The binder covers a patch of a bacterial universal stress protein where helices meet loops. The surface mixes hydrophobic side chains with serines and charged residues, and the binder, an 85-residue helical miniprotein, lies across it.

Target sequence: MVSKILVPTDGSETARKAVEYAVELAKQLKASIIVLTVIDNRSFAAQTVPAEETAMHIIEPIEDYLRGAAQEYAEEIMRLCDESGVQSKTVVRTGHPVENIVKEAEESKVDLIVMGSHGRSALSASLLGSVAYGVIHNQTKVPVLIVRRD

Starting binder, the first working design: MSAVEEILEELDEYLDEIEEMKELAKKANDKEFKKLFKYLLKLFKSAKDSADKDEEEFFEKAEQAIDLYEIILQMFEKKLEKKKQ

In silico complex, binder last:
């Protein structure tokens, strides 16, 4: 029985297809949705090469932009859920996407994860993005439904 | 062509775009975005350097680099639209 669905998203068009699919599924199952946005800071922390001045002028503006975008997207998704009669909750976390998706799934005791096959970047040679791959391989308890970008 | 070789070609196409965006930022006298695009050039070159070490690491670095470029490009395009108005 599926009653609580986790939908990880980065706000991209590909992620939007996954959100729309999850909302329709939740409507039919009378399930609730948790929409999780993870602000990915790996490219800043793992490759911290710039001087301190560069960090303040590059990293902080990007994170601020992403937080603002996440808020706007959360409002859009809440309107979609309200129009569909689907109970929803939005969560924003910062850090490694796979770790945060797994953590949220466990803490919220979700029954299903619905996510896109790829995030914002979609390498042409890749059938599955690194986040989707990581979620499938690094957690053991929750089914994952992959919504393809095509 | 291998998946690694295809991704390397995609990264080269992005490097060309990033050079173009850096020149646009220079022409617009936008020092902040010029710095951002210069940082992206370093990031993409670093991602390419990982191609002969670990395929999984290479794929992740390439994805992360492209993600950041898309974000910075959206920020830059939004700023340019404000100037037109």
């Amino acid at each position: 029985m599926v009653s609580k669905i986790l939908v990880p998203t980065d706000g991209s068009e590909t992620a939007r297809k996954a959100v729309e699919y999850a909302v329709e599924l939740a409507k039919q199952l009378k399930a609730s949705i948790i929409v999780l946005t993870v602000i990915d800071n790996r490219s800043f922390a793992a490759q911290t090469v710039p001087a301190e001045e560069t960090a303040m002028h590059i990293i902080e503006p990007i994170e601020d932009y992403l937080r603002g975008a996440a808020q706007e997207y959360a409002e859009e998704i809440m309107r979609l859920c309200d129009e569909s009669g689907v109970q929803s909750k939005t969560v924003v976390r910062t850090g490694h996407p796979v770790e945060n998706i797994v953590k949220e799934a466990e803490e919220s005791k979700v029954d299903l994860i619905v996510m896109g096959s790829h995030g914002r970047s979609a390498l042409s040679a890749s059938l599955l993005g690194s986040v989707a791959y990581g979620v499938i391989h690094n957690q053991t308890k929750v089914p994952v439904l992959i919504v393809r970008r095509d | 062509m291998s998946a690694v070789e295809e991704i390397l070609e995609e990264l080269d196409e992005y490097l060309d775009e990033i050079e173009e965006m850096k020149e646009l930022a220079k022409k617009a006298n936008d020092k902040e975005f010029k710095k951002l695009f210069k940082y992206l050039l370093k990031l993409f070159k670093s991602a390419k350097d990982s191609a002969d070490k670990d395929e999984e690491e290479f794929f992740e670095k390439a994805e992360q680099a492209i993600d950041l470029y898309e974000i910075i490009l959206q920020m830059f395009e939004k700023k340019l639209e404000k100037k037109k108005q």

None of these binders has been made or tested, so every structure and effect on binding is a prediction. Each design changes the binder and is compared with the working design, the best so far.

## Design 1: positions 3 and 7

What follows from A to S at position 3 and I to V at position 7? In the binder's first helix, A3 grazes target A125, and I7 rests on target L123 and A125.

The prediction is about level, and the working design stays. S3 still grazes A125, while the shorter V7 reaches only L123, a loss that seems tolerable.

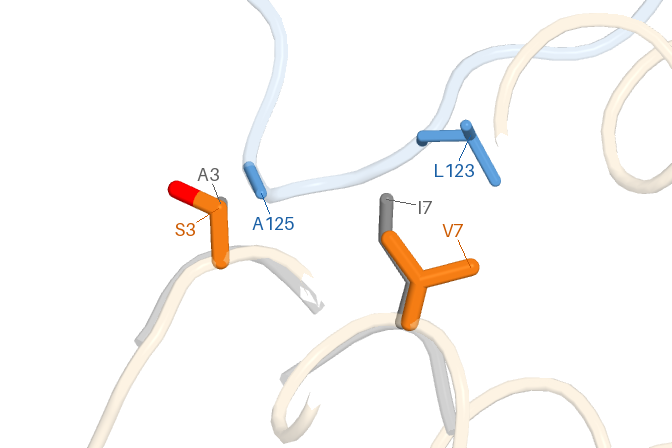
I7V and A3S by target L123 and A125, with old side chains gray, new ones orange and target residues blue. Only one of the repeated predictions is pictured each time, with dashes for its possible hydrogen bonds; the text goes by what most predictions agree on, which may be fewer bonds.

## Design 2: positions 6 and 67

How does the binder take E to I at position 6 and D to R at position 67? E6 lies against target A125. D67, in the third helix, hydrogen-bonds to the backbone of target S121, close to the like charge of target D40.

The pair is expected to reduce affinity, and no reliable pose emerges. Arginine might suit D40, but it could also crowd and repel target R120.

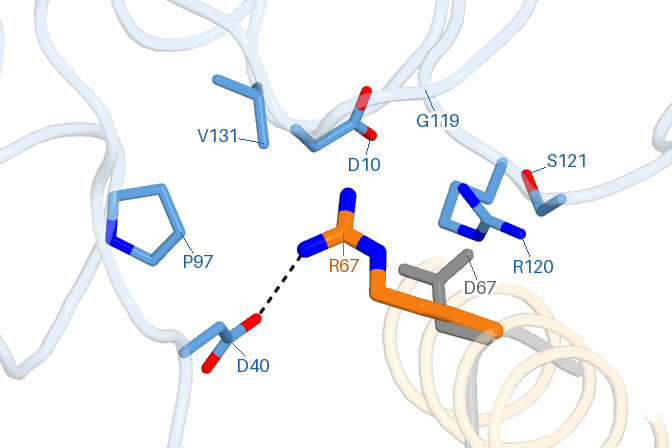
D67R near target D10, D40, R120 and S121.

## Design 3: positions 6 and 75

What about E to D at position 6 and M to L at position 75? E6 touches target A125, and M75 sits on I62 and Y65 of a target helix.

This design comes out behind in the prediction. D6 hardly reaches A125. L75 keeps both partners, but binder Y39 and L68 lose target I58 and I62, respectively. Branched leucine may fit less well than flexible methionine.

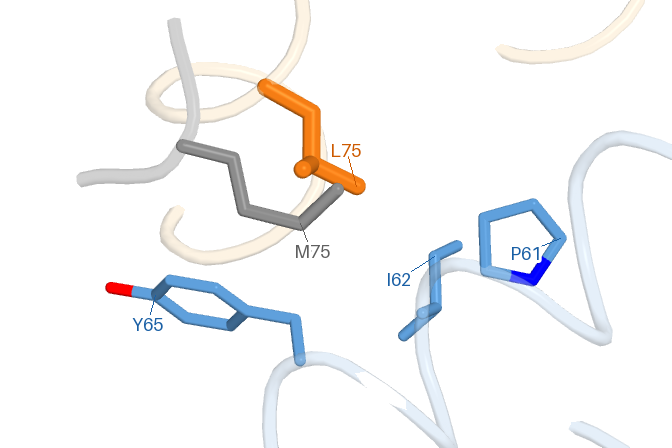
M75L beside target P61, I62 and Y65.

## Design 4: positions 63 and 67

What comes of E to Y at position 63 and D to V at position 67? E63 hydrogen-bonds to target S121 and S130 and lies against L123 and G129. D67 also bonds to S121.

The result is far inferior by the score, with no dependable pose. A ring may be too bulky for this loop, and valine offers no polar group.

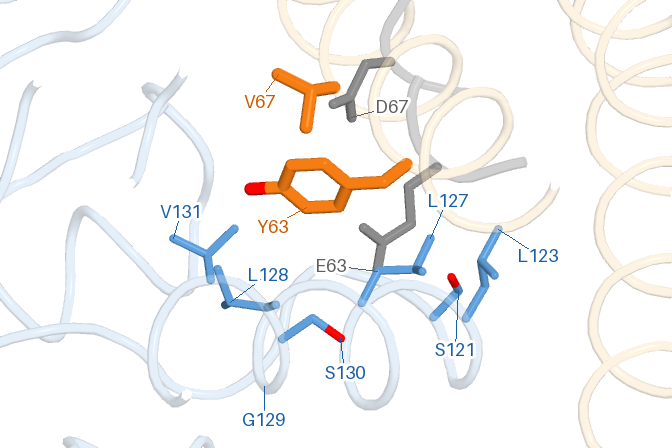
E63Y and D67V by target S121, L123, G129 and S130.

## Design 5: positions 63 and 66

How do E to L at position 63 and I to F at position 66 fare? E63 bonds to target S121 and S130, while I66 rests on target S121 and L123.

Predicted affinity is essentially unchanged, so neither is kept. L63 meets target L127 and S130, and F66 retains L123. Hydrophobic packing, or new bonds from binder K35 and Y39, may offset the lost hydrogen bonds.

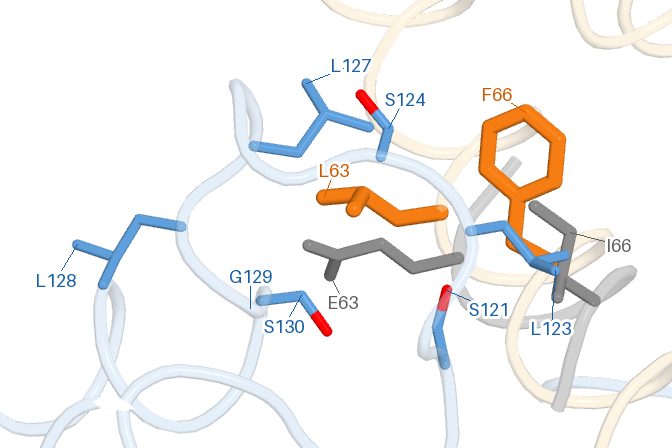
E63L and I66F near target S121, L123, L127 and S130.

## Design 6: positions 63, 64, 74 and 75

What happens with E to H at position 63, Q to W at 64, Q to S at 74 and M to V at 75? On the target, E63 bonds to S121 and S130, Q64 touches R42, Q74 brushes Y65 and R120, and M75 covers I62 and Y65.

Affinity is expected to fall sharply, and the pose is uncertain. The new rings may crowd the loops while valine underfills the helix contact.

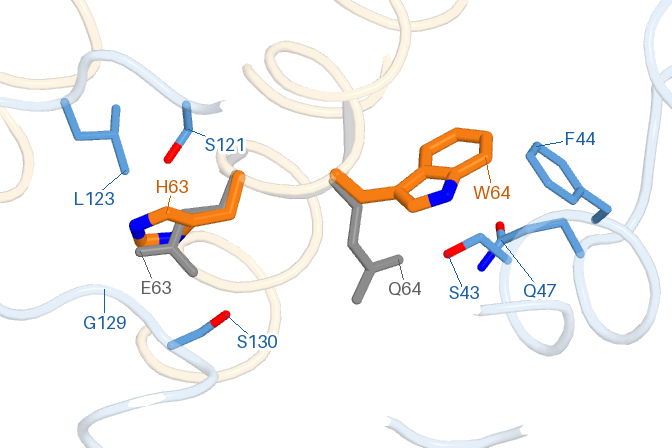
E63H and Q64W near target S43, F44, S121 and S130.

## Design 7: positions 68 and 71

What is the effect of L to K at position 68 and I to S at position 71? L68 nestles against target F44 and I62, and I71 against target Y65, L66 and R120.

The design falls far behind in the prediction and has no trustworthy pose. A charge and a small hydroxyl probably make poor partners for this largely hydrophobic patch.

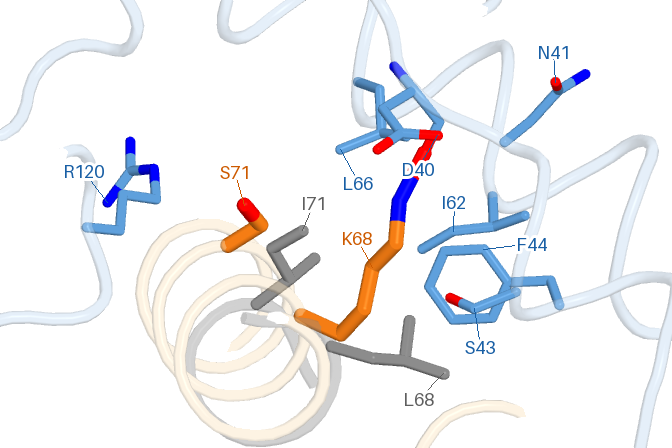
L68K and I71S near target F44, I62, L66 and R120.

## Design 8: positions 43, 62, 67 and 68

Consider L to I at position 43, A to E at 62, D to E at 67 and L to I at 68: what results? L43 has no steady partner. On the target, A62 touches L123, D67 bonds to S121, and L68 meets F44 and I62.

The score is about even, and the working design stands. I43 reaches target Q47, E62 bonds to S124, E67 lies along R120 and S121, and I68 keeps F44. Retaining an acid at 67 and a hydrophobe at 68 may be what matters.

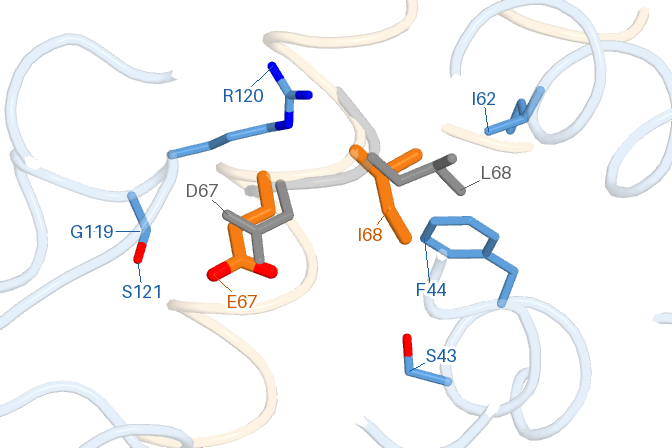
D67E and L68I by target F44, I62, R120 and S121.

## Design 9: positions 61 and 71

Where do K to N at position 61 and I to H at position 71 lead? K61 makes no lasting target contact, while I71 touches target Y65, L66 and R120.

They are expected to reduce affinity. N61 also lacks a partner, and H71 loses Y65. The flat, polar ring is the likelier cause, since it replaces a well-packed hydrophobe.

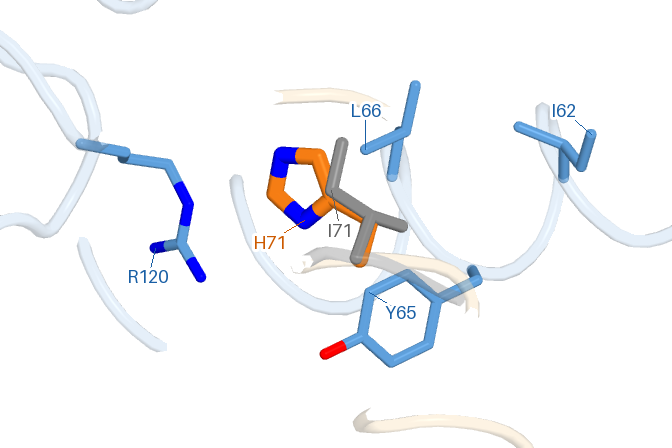
I71H among target I62, Y65, L66 and R120.

## Design 10: positions 10 and 43

What do E to D at position 10 and L to K at position 43 bring? Binder E10 hydrogen-bonds to the backbone and side chain of target S124. L43, in the second helix, has no steady partner.

The pair comes out ahead in the prediction and joins the working design. Binder D10 keeps the bonds, and K43 just brushes target S43. Binder K35 and L36 gain packing on target H57 and I62, so the second helix may sit better, though neither change can be credited alone.

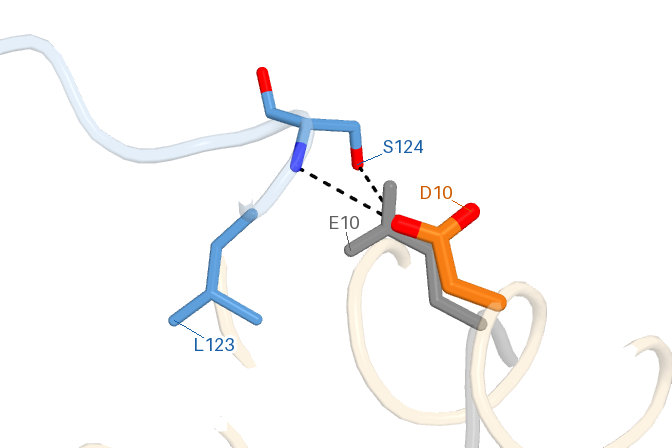
E10D beside target L123 and S124.

## Design 11: positions 35 and 60

What if the changes are K to R at position 35 and E to I at position 60? K35 now touches target H57 and forms a salt bridge with E53, while E60 forms one with target R42.

The design is superior by the score, and both changes carry forward. R35 stays on H57, I60 has no steady partner, and both salt bridges disappear. The contacts do not explain the gain.

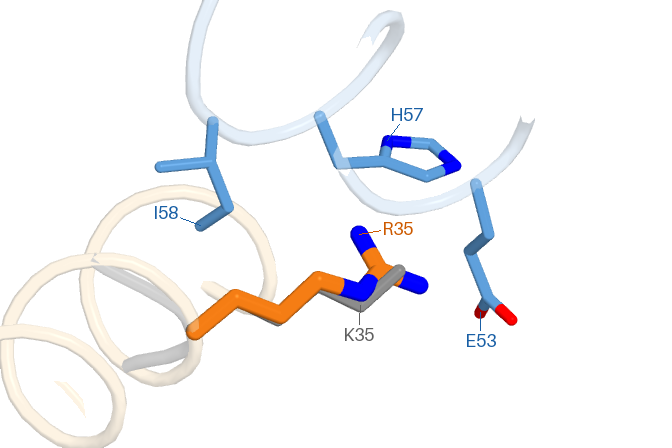
K35R near target E53, H57 and I58.

## Design 12: positions 6, 67, 68 and 74

How does the interface respond to E to L at position 6, D to G at 67, L to H at 68 and Q to T at 74? On the target, E6 grazes S124 and A125, D67 now forms a salt bridge with R120, L68 rests on F44, and Q74 bonds to Y65.

A large drop in affinity is expected. L6 remains peripheral and H68 adds a bond to target S43, but G67 and T74 scarcely reach their partners. Losing their polar contacts probably hurts, and glycine may loosen the helix.

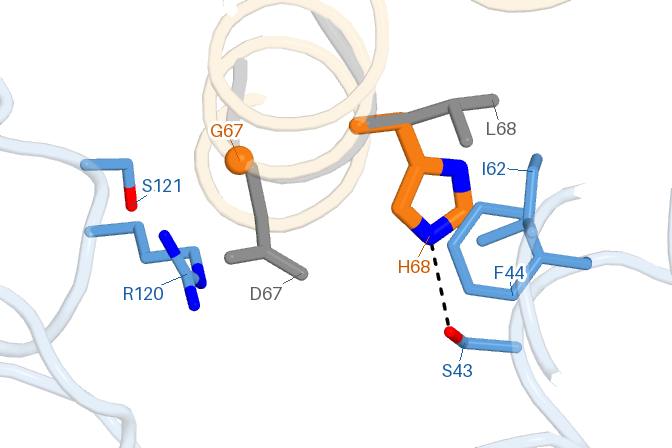
D67G and L68H by target S43, F44, R120 and S121.

## Design 13: positions 10, 32, 43 and 62

What follows D to E at position 10, E to M at 32, K to E at 43 and A to R at 62? Binder D10 bonds to target S124. E32, K43 and A62 skim target P61, the loop around F44, and L123, respectively.

This set is inferior by the score. M32 and R62 stay marginal, E10 and E43 have no steady contact, and binder I7 loses its packing. The first helix may have shifted away, for reasons that are unclear.

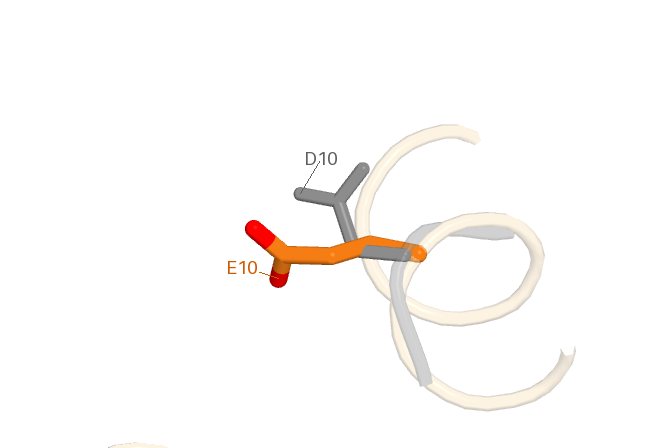
D10E, with the old binder laid onto the new pose and no target residue close enough to draw.

## Design 14: positions 70 and 72

What about E to Y at position 70 and I to Y at position 72? E70 lies along target R120, and I72 touches target I62.

The prediction puts this design far behind. Y70 barely meets R120, and although Y72 keeps I62, binder L36 loses it. The rings may disturb how the helices sit.

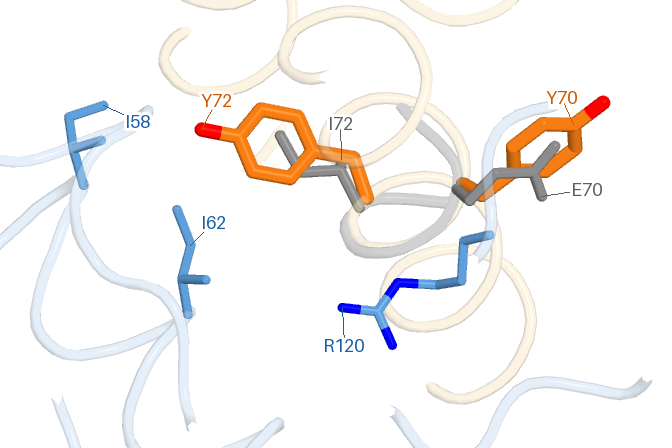
I72Y and E70Y near target I58, I62 and R120.

## Design 15: positions 39, 59, 68 and 78

What comes of Y to W at position 39, F to Y at 59, L to K at 68 and K to M at 78? On the target, Y39 touches F44 and I58 and bonds to the F44 backbone, F59 grazes L123, L68 meets F44, and K78 brushes Y65 and E72.

Together they are expected to reduce affinity greatly. Y59 stays marginal and M78 settles on Y65, but W39 loses I58 and the bond, and K68 puts a charge beside F44. Excess bulk and that charge are plausible causes.

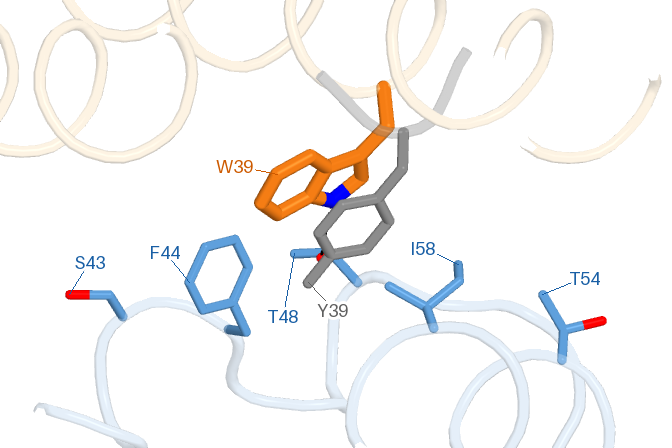
Y39W near target S43, F44 and I58.

## Design 16: positions 35 and 64

How do R to G at position 35 and Q to F at position 64 compare? R35 leans on target H57, and Q64 now touches target S43.

They come out behind in the prediction. F64 keeps S43, but G35 gives up H57 and only grazes I58. Lost packing and a more flexible helix may be responsible.

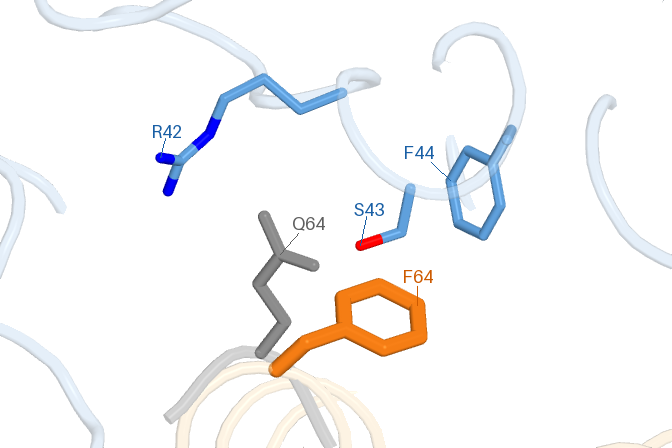
Q64F beside target R42, S43 and F44.

## Design 17: positions 10, 39, 64 and 70

What results from D to E at position 10, Y to F at 39, Q to L at 64 and E to V at 70? Binder D10 bonds to target S124. Y39 touches target F44 and I58, also bonding to the F44 backbone. Q64 meets target S43, and E70 target R120.

The set is expected to enhance affinity and becomes the working design. E10 keeps the S124 bonds and adds packing, F39 holds F44 and I58 without a hydroxyl, and L64 and V70 rest on R42 and R120. Modest hydrophobes may suit the arginines' carbon stems, though no change is isolated.

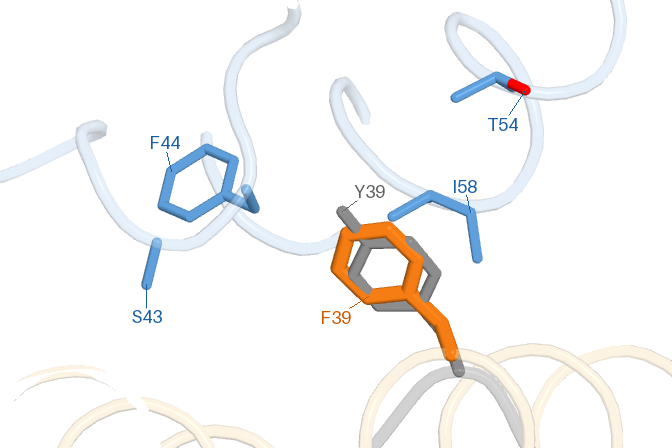
Y39F near target S43, F44 and I58.

## Design 18: positions 30 and 74

What happens with D to S at position 30 and Q to E at position 74? D30, in a binder loop, has no steady partner. Q74 touches and hydrogen-bonds to target Y65.

The prediction is level, so neither is adopted. S30 also lacks a partner, and E74 keeps the bond. Binder D67 trades its R120 salt bridge for bonds to target S121, perhaps an even exchange.

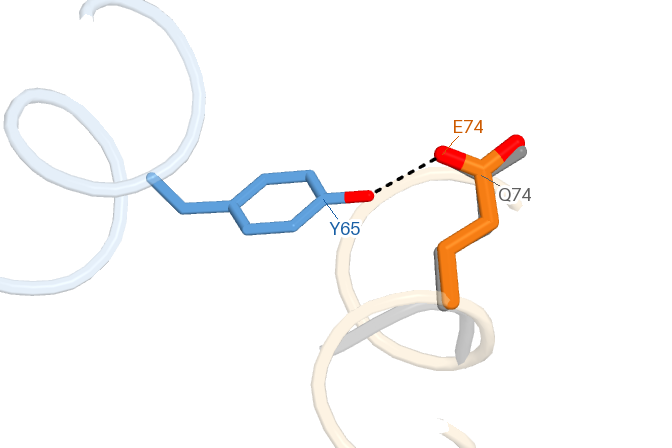
Q74E beside target Y65.

## What the target wants

Design 17 is the best overall, far ahead of the start in the prediction and with a confidently modelled interface. It differs from the start by R35, F39, K43, I60, L64 and V70.

Final binder: MSAVEEILEELDEYLDEIEEMKELAKKANDKEFKRLFKFLLKKFKSAKDSADKDEEEFFIKAELAIDLYVIILQMFEKKLEKKKQ

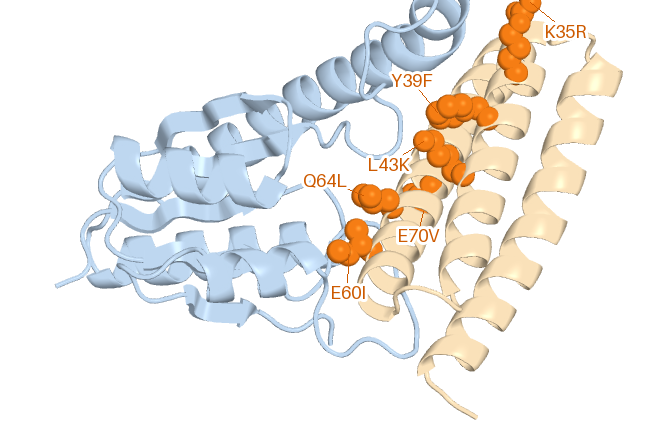
The final complex, with the target pale blue, the binder pale orange and side chains that differ from the start as orange spheres.

The predictions favor a hydrophobic center, with binder L36, F39, L68, I71 and M75 covering target F44, I58, P61, I62, Y65 and L66. Beside it they favor moderate hydrophobes at binder 64 and 70, against target R42 and R120, and a long side chain at 35, against target H57.

Along the target loop from R120 to S130, they favor an acid at binder 67, either acid at 10 to bond with S124, and glutamate at 63, where leucine is also tolerated. Binder I7 and I66 cover target L123. Glutamine or glutamate at binder 74 can bond to target Y65.

The predictions disfavor designs with polar or charged side chains at binder 68 or 71, rings at 63, 64, 70 or 72, tryptophan at 39, shorter branched residues at 75, or glycine at 35 or 67. Since changes always come in groups, these are patterns across designs, with no single residue's effect established.